# Mutations in an antibody Fv against a Pseudomonas antitoxin

The target was the antitoxin Xre/MbcA/ParS toxin-binding domain-containing protein from Pseudomonas.

Target (residues unprefixed): MQDSRALVLCFRVPFGCWSTDYRRYLLSREQILGFAKRVLGTRMLAESWLIRPAPALGGREPCSLISTHSGRALVENLLMRIEYGVYT

Starting Fv (heavy chain H: and light chain L:, each numbered sequentially): VH: QVQLVQSGAEVKKPGSSVKVSCKASGGLFSWSIIHWVRQAPGQGLEWMGIIYILFGSTYYNQRFKGRVTITADESTSTAYMELSSLRSEDTAVYYCARQLHRGTSLLGMAVWGQGTLVTVSS VL: DIVMTQTPLSLSVTPGQPASISCRSSQSVVRKDGDNALHWYLQKPGQSPQLLIYEVSNRFSGVPDRFSGSGSGTDFTLKISRVEAEDVGVYYCMQRVQPPLTFGQGTKLEIK

This is the structural model for those sequences.
Amino acid sequence: MQDSRALVLCFRVPFGCWSTDYRRYLLSREQILGFAKRVLGTRMLAESWLIRPAPALGGREPCSLISTHSGRALVENLLMRIEYGVYT
Amino acid sequence: QVQLVQSGAEVKKPGSSVKVSCKASGGLFSWSIIHWVRQAPGQGLEWMGIIYILFGSTYYNQRFKGRVTITADESTSTAYMELSSLRSEDTAVYYCARQLHRGTSLLGMAVWGQGTLVTVSS
Amino acid sequence: DIVMTQTPLSLSVTPGQPASISCRSSQSVVRKDGDNALHWYLQKPGQSPQLLIYEVSNRFSGVPDRFSGSGSGTDFTLKISRVEAEDVGVYYCMQRVQPPLTFGQGTKLEIK
């Protein structure tokens, strides 16, 4: 599955608003930001996190990973570990 | 139960740096979110920044931008806060605090270290 | 930065009597998504701060039910229905709506 153009343009709109794939990416991005806000503490912290390369992601940004099913699942799994892994 | 144990008090000269350690016990360090907060003598609490250890990502209070560096060493379960270019106004007790969650609720800074007094004297 | 203003800054209470501490934010700490990002901390003499109330009204584990929090928008209140000697210390509200996270200036509670 390839949406590498969306990965390159985390802050830009690479496709016209009529693209189904791009609209799905935007929805995915907003859903992940909602989850990250709950876990990391604020919307601004989540937005900062979304665009910063992370060593745990092999130097990739979270925004570059969420354009694919497997990349999004990885990011969601890591957020879930933070949220639920401290107290059971 | 998770505990945070901080390094001992330090006396520093203006212009130098200090690095305070915060050792976590009780496992799950890699999944921790750690805040740093300071308190000048007789004053309130001031948030300095945060580290998301799993991601290796940080966010700093812009008031300290350029002077604060927060890091973590997963092999020793220890977080660090380094403050450079110290001034007398930086005299304070420095705390680390671990963020907790319960289900989808965010409890915030629920587990605190004992604090580390840093005195900057000219 | 969101400024958190507490009143009163000092409070002297007879044991068994109620106490009330007000916290006002310079911007709303309730957002469209239902975020209730207002917390209360107690710092007892010589100790680190401890979490008392999270998300406006929820008591942290081990906090007696005589403590209650309420409020919305910019105005928040911590109430102690019957003050006990162990409640002595400084109470701080804290907002987590946006960084930097900010605390009120503190309210010192003493026993008469």

All structures and outcomes were computed rather than measured, so read every binding effect as a prediction.

## 1. H:Thr58Ala

H:Thr58Ala was predicted to leave the Fv far better able to bind, and it became the running best. This CDR-H2 position lost its backbone hydrogen bond to Arg52 and now only grazed it. Elsewhere, H:Tyr52 gained a hydrogen bond to the Leu40 backbone and CDR-H1 added packing against Tyr84 and Val86, while CDR-H3 lost bonds to Val39. The local contacts did not explain the gain, but alanine may have let the loops settle differently.

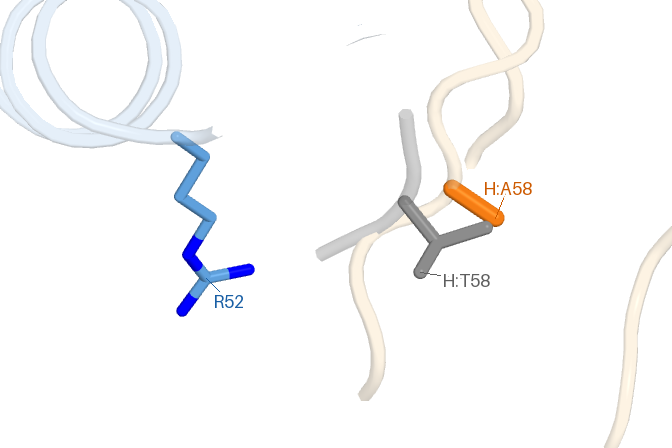
H:Thr58Ala beside Arg52, with the old side chain gray, the new one orange and target residues blue. Each close-up shows one of several predicted models, with close polar atoms joined by dashes; a bond that most other predictions lack is treated as absent in the text.

## 2. H:Tyr52Phe

Carrying H:Tyr52Phe, the binder was expected to attach far less firmly than the running best. The CDR-H2 tyrosine had rested against Leu40 and hydrogen-bonded to its backbone. The mutant could not be placed reliably, but phenylalanine lacks only the hydroxyl, which suggested that this bond mattered.

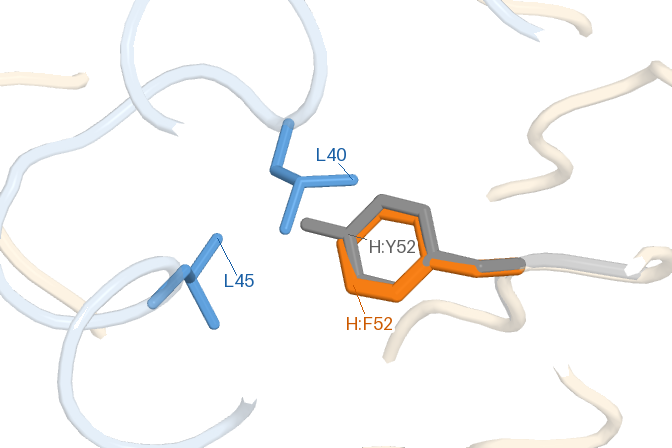
H:Tyr52Phe with Leu40 and Leu45.

## 3. L:Pro99Leu

The modelled grip loosened sharply with L:Pro99Leu, so proline stayed. Both residues lay against Met44 and Leu45 from CDR-L3, and the mutant even added contacts elsewhere, leaving the loss unexplained. Proline restricts the backbone and may have held the loop in a useful shape.

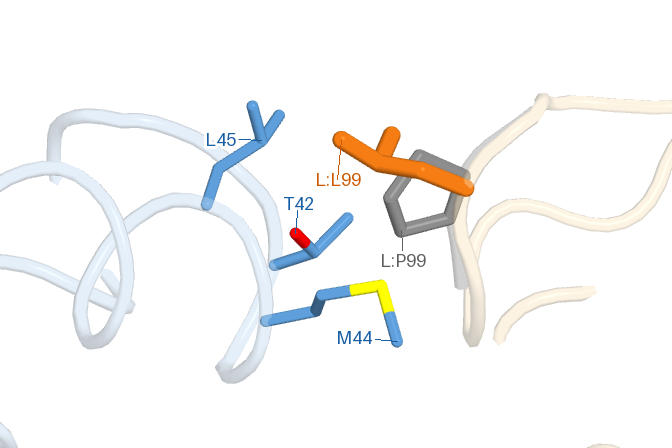
L:Pro99Leu with Thr42, Met44 and Leu45.

## 4. H:Trp31Thr

H:Trp31Thr left predicted binding about level with the running best and was not kept. In CDR-H1, tryptophan had covered Arg81, Tyr84 and Gly85, whereas threonine touched Arg81 and Ile82. CDR-H3 regained hydrogen bonds to Val39, perhaps offsetting the packing lost at Tyr84 and Val86.

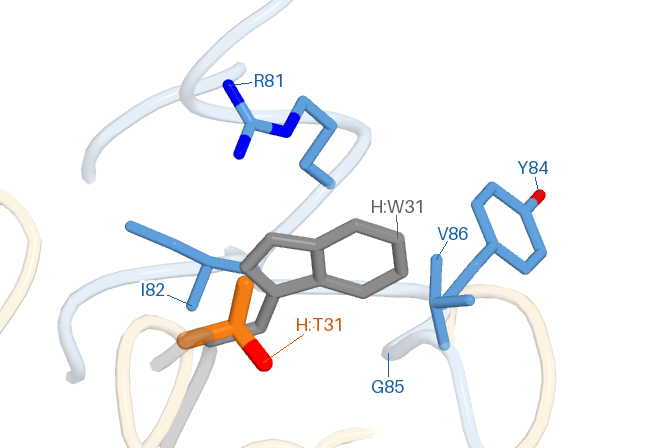
H:Trp31Thr with Arg81, Ile82, Tyr84 and Gly85.

## 5. H:His101Tyr

With H:His101Tyr, the binder was predicted to attach much less firmly, and the mutation was dropped. This CDR-H3 histidine had nestled against Val39 and Val86 while its backbone hydrogen-bonded to Val86 and Thr88. No dependable binding arrangement emerged for tyrosine, whose larger ring may have disturbed that pairing.

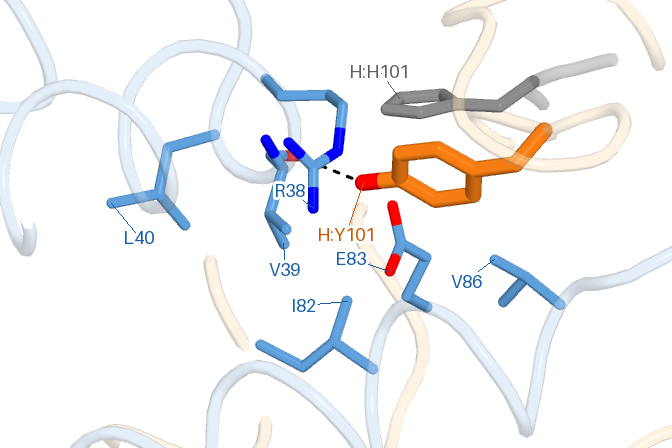
H:His101Tyr with Arg38, Val39, Glu83 and Val86.

## 6. H:His101Ile

The computed grip of H:His101Ile was also far looser, so histidine remained. Isoleucine kept the backbone pairing with Val86 and Thr88 and touched Glu83, Val86 and Tyr87, but gave up the Val39 packing and a further bond to Thr88. Together, the two mutants suggested that histidine's particular shape and polarity suited this spot.

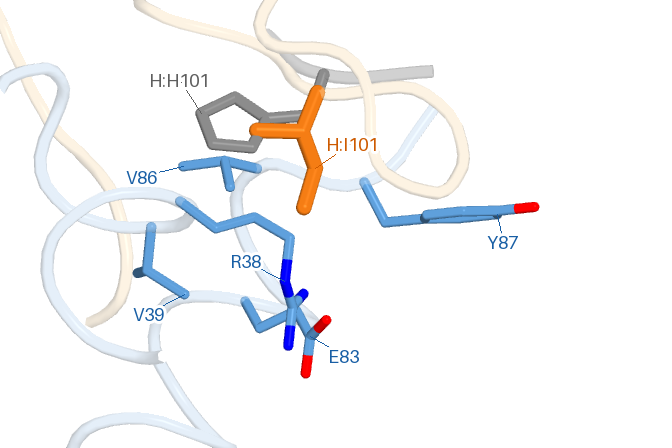
H:His101Ile with Val39, Glu83, Val86 and Tyr87.

## 7. L:Arg96Asn

L:Arg96Asn was expected to leave the Fv far less able to bind and was discarded. From CDR-L3, arginine had donated a hydrogen bond to the Gly41 backbone. The mutant's placement was uncertain, but asparagine was plausibly too short to span that distance.

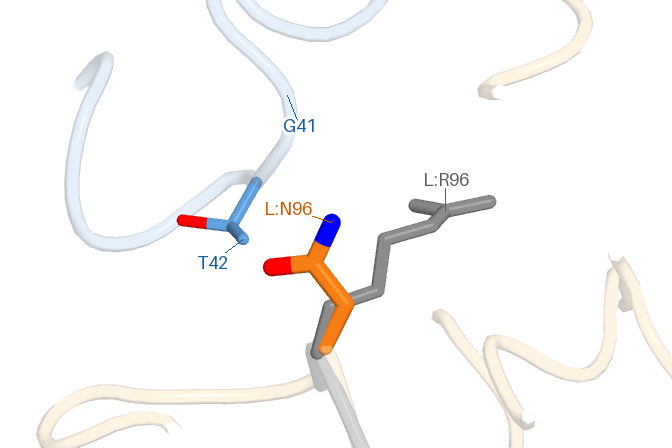
L:Arg96Asn overlaid on the earlier design's pose, with Gly41 and Thr42.

## 8. H:Leu54Trp

Carrying H:Leu54Trp, the binder was predicted to hold on far more weakly than the running best. The CDR-H2 leucine had fitted against Leu78, Arg81 and Ile82 along one face of a helix. Tryptophan gave no trustworthy complex; although also hydrophobic, it may have been too bulky there.

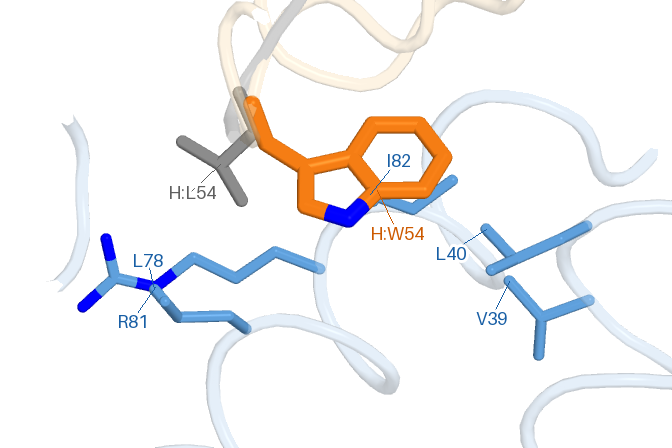
H:Leu54Trp overlaid on the earlier design's pose, with Leu78, Arg81 and Ile82.

## 9. H:Ser57Tyr

The predicted grip loosened with H:Ser57Tyr, and serine was retained. This CDR-H2 serine had only brushed Ala54. Tyrosine hydrogen-bonded to Ser48 and the Leu45 backbone and lay against Trp49 and Arg52. However, CDR-H1 lost Tyr84 and H:Leu54 lost Arg81, so fitting the ring may have shifted the binder at a net cost.

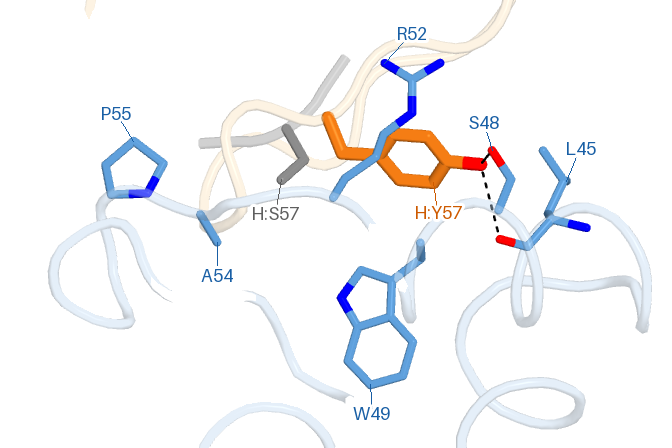
H:Ser57Tyr with Leu45, Ser48, Trp49, Arg52 and Ala54.

## 10. H:Phe55Leu

H:Phe55Leu was computed to leave the Fv much less able to bind and was set aside. Phenylalanine had reached from CDR-H2 into a hydrophobic pocket of Trp49, Ala54, Leu57, Leu78, Leu79 and Ile82. Leucine picked up Leu40 but lost Ala54, Leu57, Leu79 and a backbone hydrogen bond with Ala56. It probably underfilled the pocket.

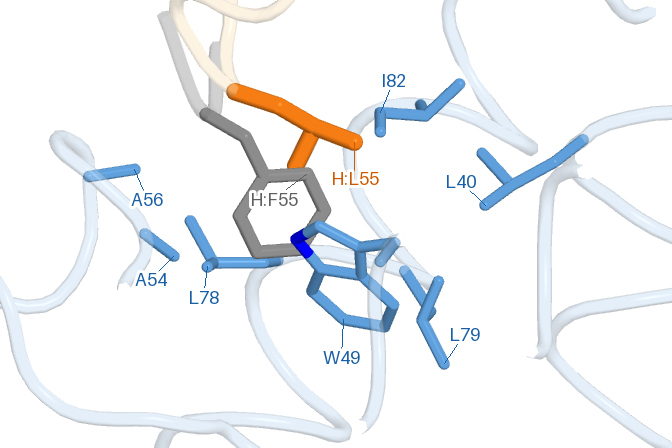
H:Phe55Leu with Trp49, Ala54, Leu78, Leu79 and Ile82.

## 11. H:Tyr59Thr

With H:Tyr59Thr, attachment was expected to be far weaker, and the running best stood. The CDR-H2 tyrosine had stretched across Leu45, Ser48, Trp49 and Arg52. The mutant could not be positioned with confidence, but a short, branched threonine likely lacked the reach to engage that surface.

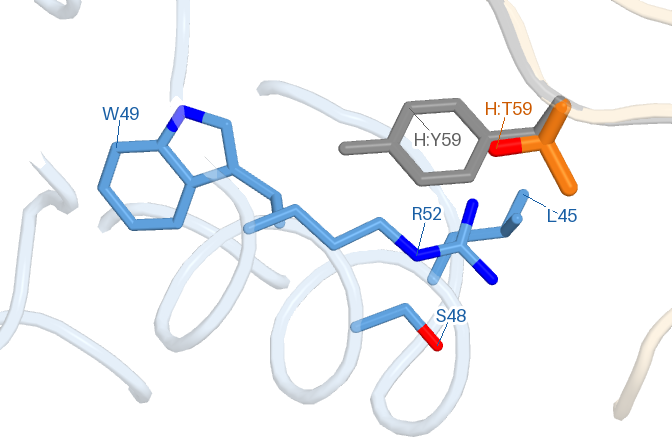
H:Tyr59Thr overlaid on the earlier design's pose, with Leu45, Ser48, Trp49 and Arg52.

## 12. H:Ser57Glu

The modelled grip slackened greatly with H:Ser57Glu, which was not kept. Serine had made only a glancing contact with Ala54, and no reliable contacts could be assigned to glutamate, despite the nearby positive charge of Arg52. Since tyrosine had also fared worse, this position seemed to prefer a small residue.

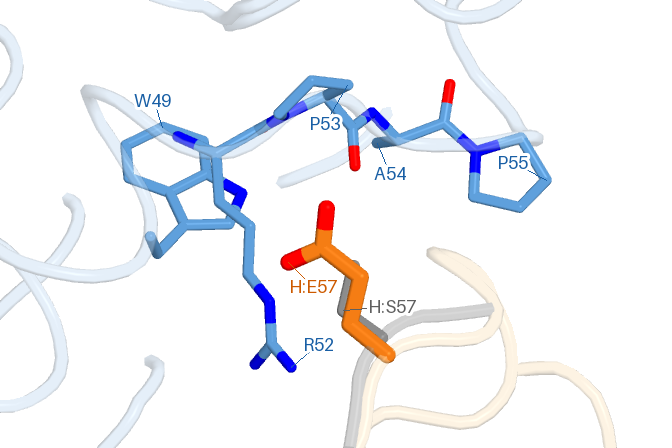
H:Ser57Glu with Trp49, Arg52 and Ala54.

## 13. H:Leu107Thr

H:Leu107Thr was predicted to leave the Fv less able to bind, so leucine stayed. It had only skimmed Thr88, and threonine made no consistent target contact. Those contacts explained little; leucine may instead have supported the shape of CDR-H3.

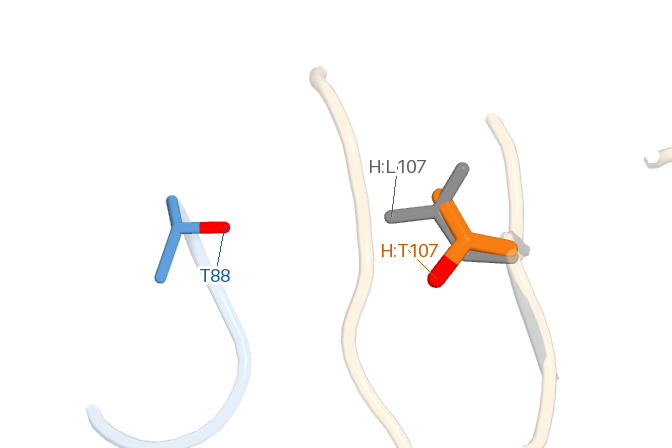
H:Leu107Thr with Thr88.

## 14. H:Leu106Ile

Carrying H:Leu106Ile, the binder was expected to attach more firmly, and the mutation joined H:Thr58Ala in the running best. Both isomers sat against Gly41 from CDR-H3. Elsewhere, H:Ile50 reached Leu45 and H:Gln99 bonded to the Leu40 backbone, while L:Asp33 lost a salt bridge to Lys37. Branching nearer the backbone may have adjusted how the loop sat.

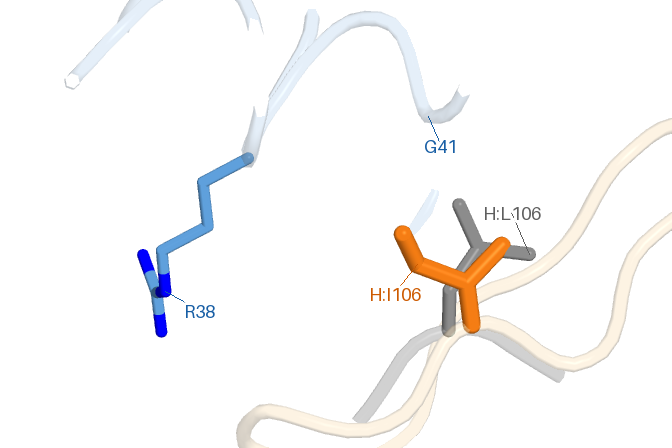
H:Leu106Ile with Arg38 and Gly41.

## 15. L:Arg31Asp

The predicted grip tightened with L:Arg31Asp, which was added to the running best. The CDR-L1 arginine had made no lasting target contact. Aspartate formed a salt bridge with Lys37, as did L:Asp33 and L:Asp35. Reversing the charge probably made the loop a better partner for that lysine, although L:Lys32 now sat near the like-charged Arg43.

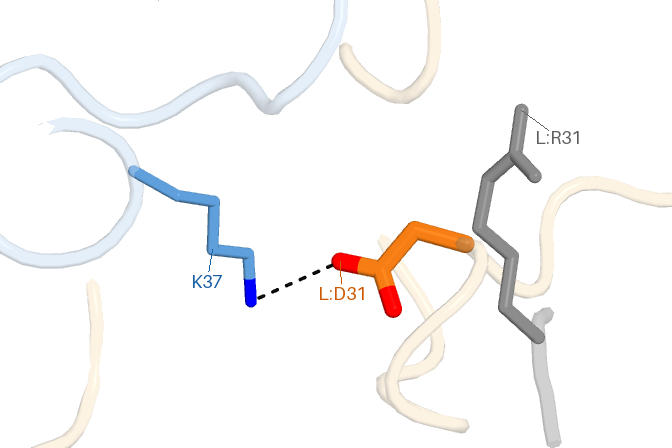
L:Arg31Asp with Lys37.

## 16. H:Tyr59Glu

H:Tyr59Glu was computed to leave the Fv about as able to bind as the running best and was not adopted. Glutamate still touched Leu45 and traded the ring's other packing for a hydrogen bond to Ser48 and a salt bridge with Arg52. These may have balanced the losses, which included the H:Tyr52 bond to Leu40. Unlike threonine in an earlier background, glutamate apparently reached far enough.

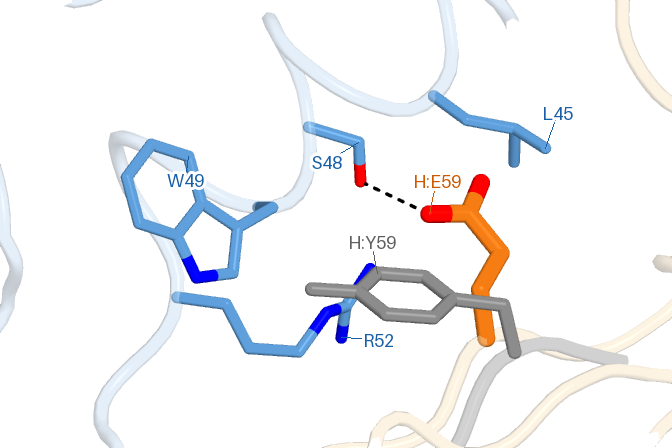
H:Tyr59Glu with Leu45, Ser48, Trp49 and Arg52.

## The overall best and what the target wants

The best design combined H:Thr58Ala, H:Leu106Ile and L:Arg31Asp and was predicted to bind far better than the start, with a confidently modelled interface.

Final Fv: VH: QVQLVQSGAEVKKPGSSVKVSCKASGGLFSWSIIHWVRQAPGQGLEWMGIIYILFGSAYYNQRFKGRVTITADESTSTAYMELSSLRSEDTAVYYCARQLHRGTSILGMAVWGQGTLVTVSS VL: DIVMTQTPLSLSVTPGQPASISCRSSQSVVDKDGDNALHWYLQKPGQSPQLLIYEVSNRFSGVPDRFSGSGSGTDFTLKISRVEAEDVGVYYCMQRVQPPLTFGQGTKLEIK

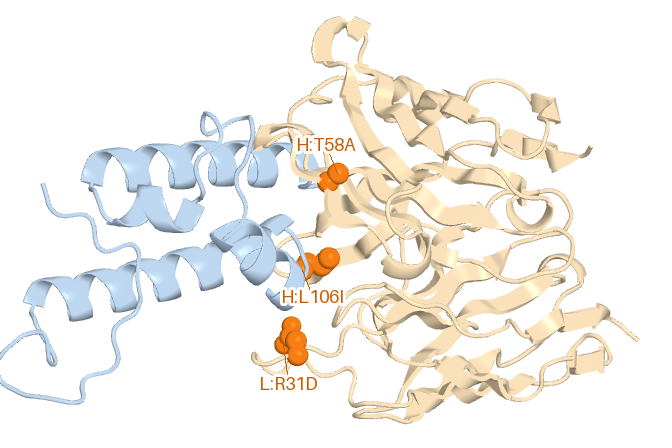
The final complex, with the target pale blue, the binder pale orange and side chains that differ from the start as orange spheres.

The predictions favored a hydrophobic core from CDR-H2, with the H:Phe55 ring in the pocket around Trp49 and Ile82 and the medium-sized H:Leu54 beside it. Around that core, they favored residues that bonded to the target's backbone: H:Tyr52 with its hydroxyl, the long L:Arg96, and H:His101. Position H:59 appeared to need reach toward Ser48 and Arg52, from either tyrosine or glutamate, while an acidic CDR-L1 suited Lys37. Position H:31 accepted tryptophan or threonine.

They also favored small residues at H:57 and H:58, isoleucine at H:106, leucine at H:107 and proline at L:99, possibly for loop shape. They argued against adding bulk at H:54 or H:57, shrinking H:Phe55, replacing H:His101, or removing the hydrogen-bonding reach of H:Tyr52 and L:Arg96.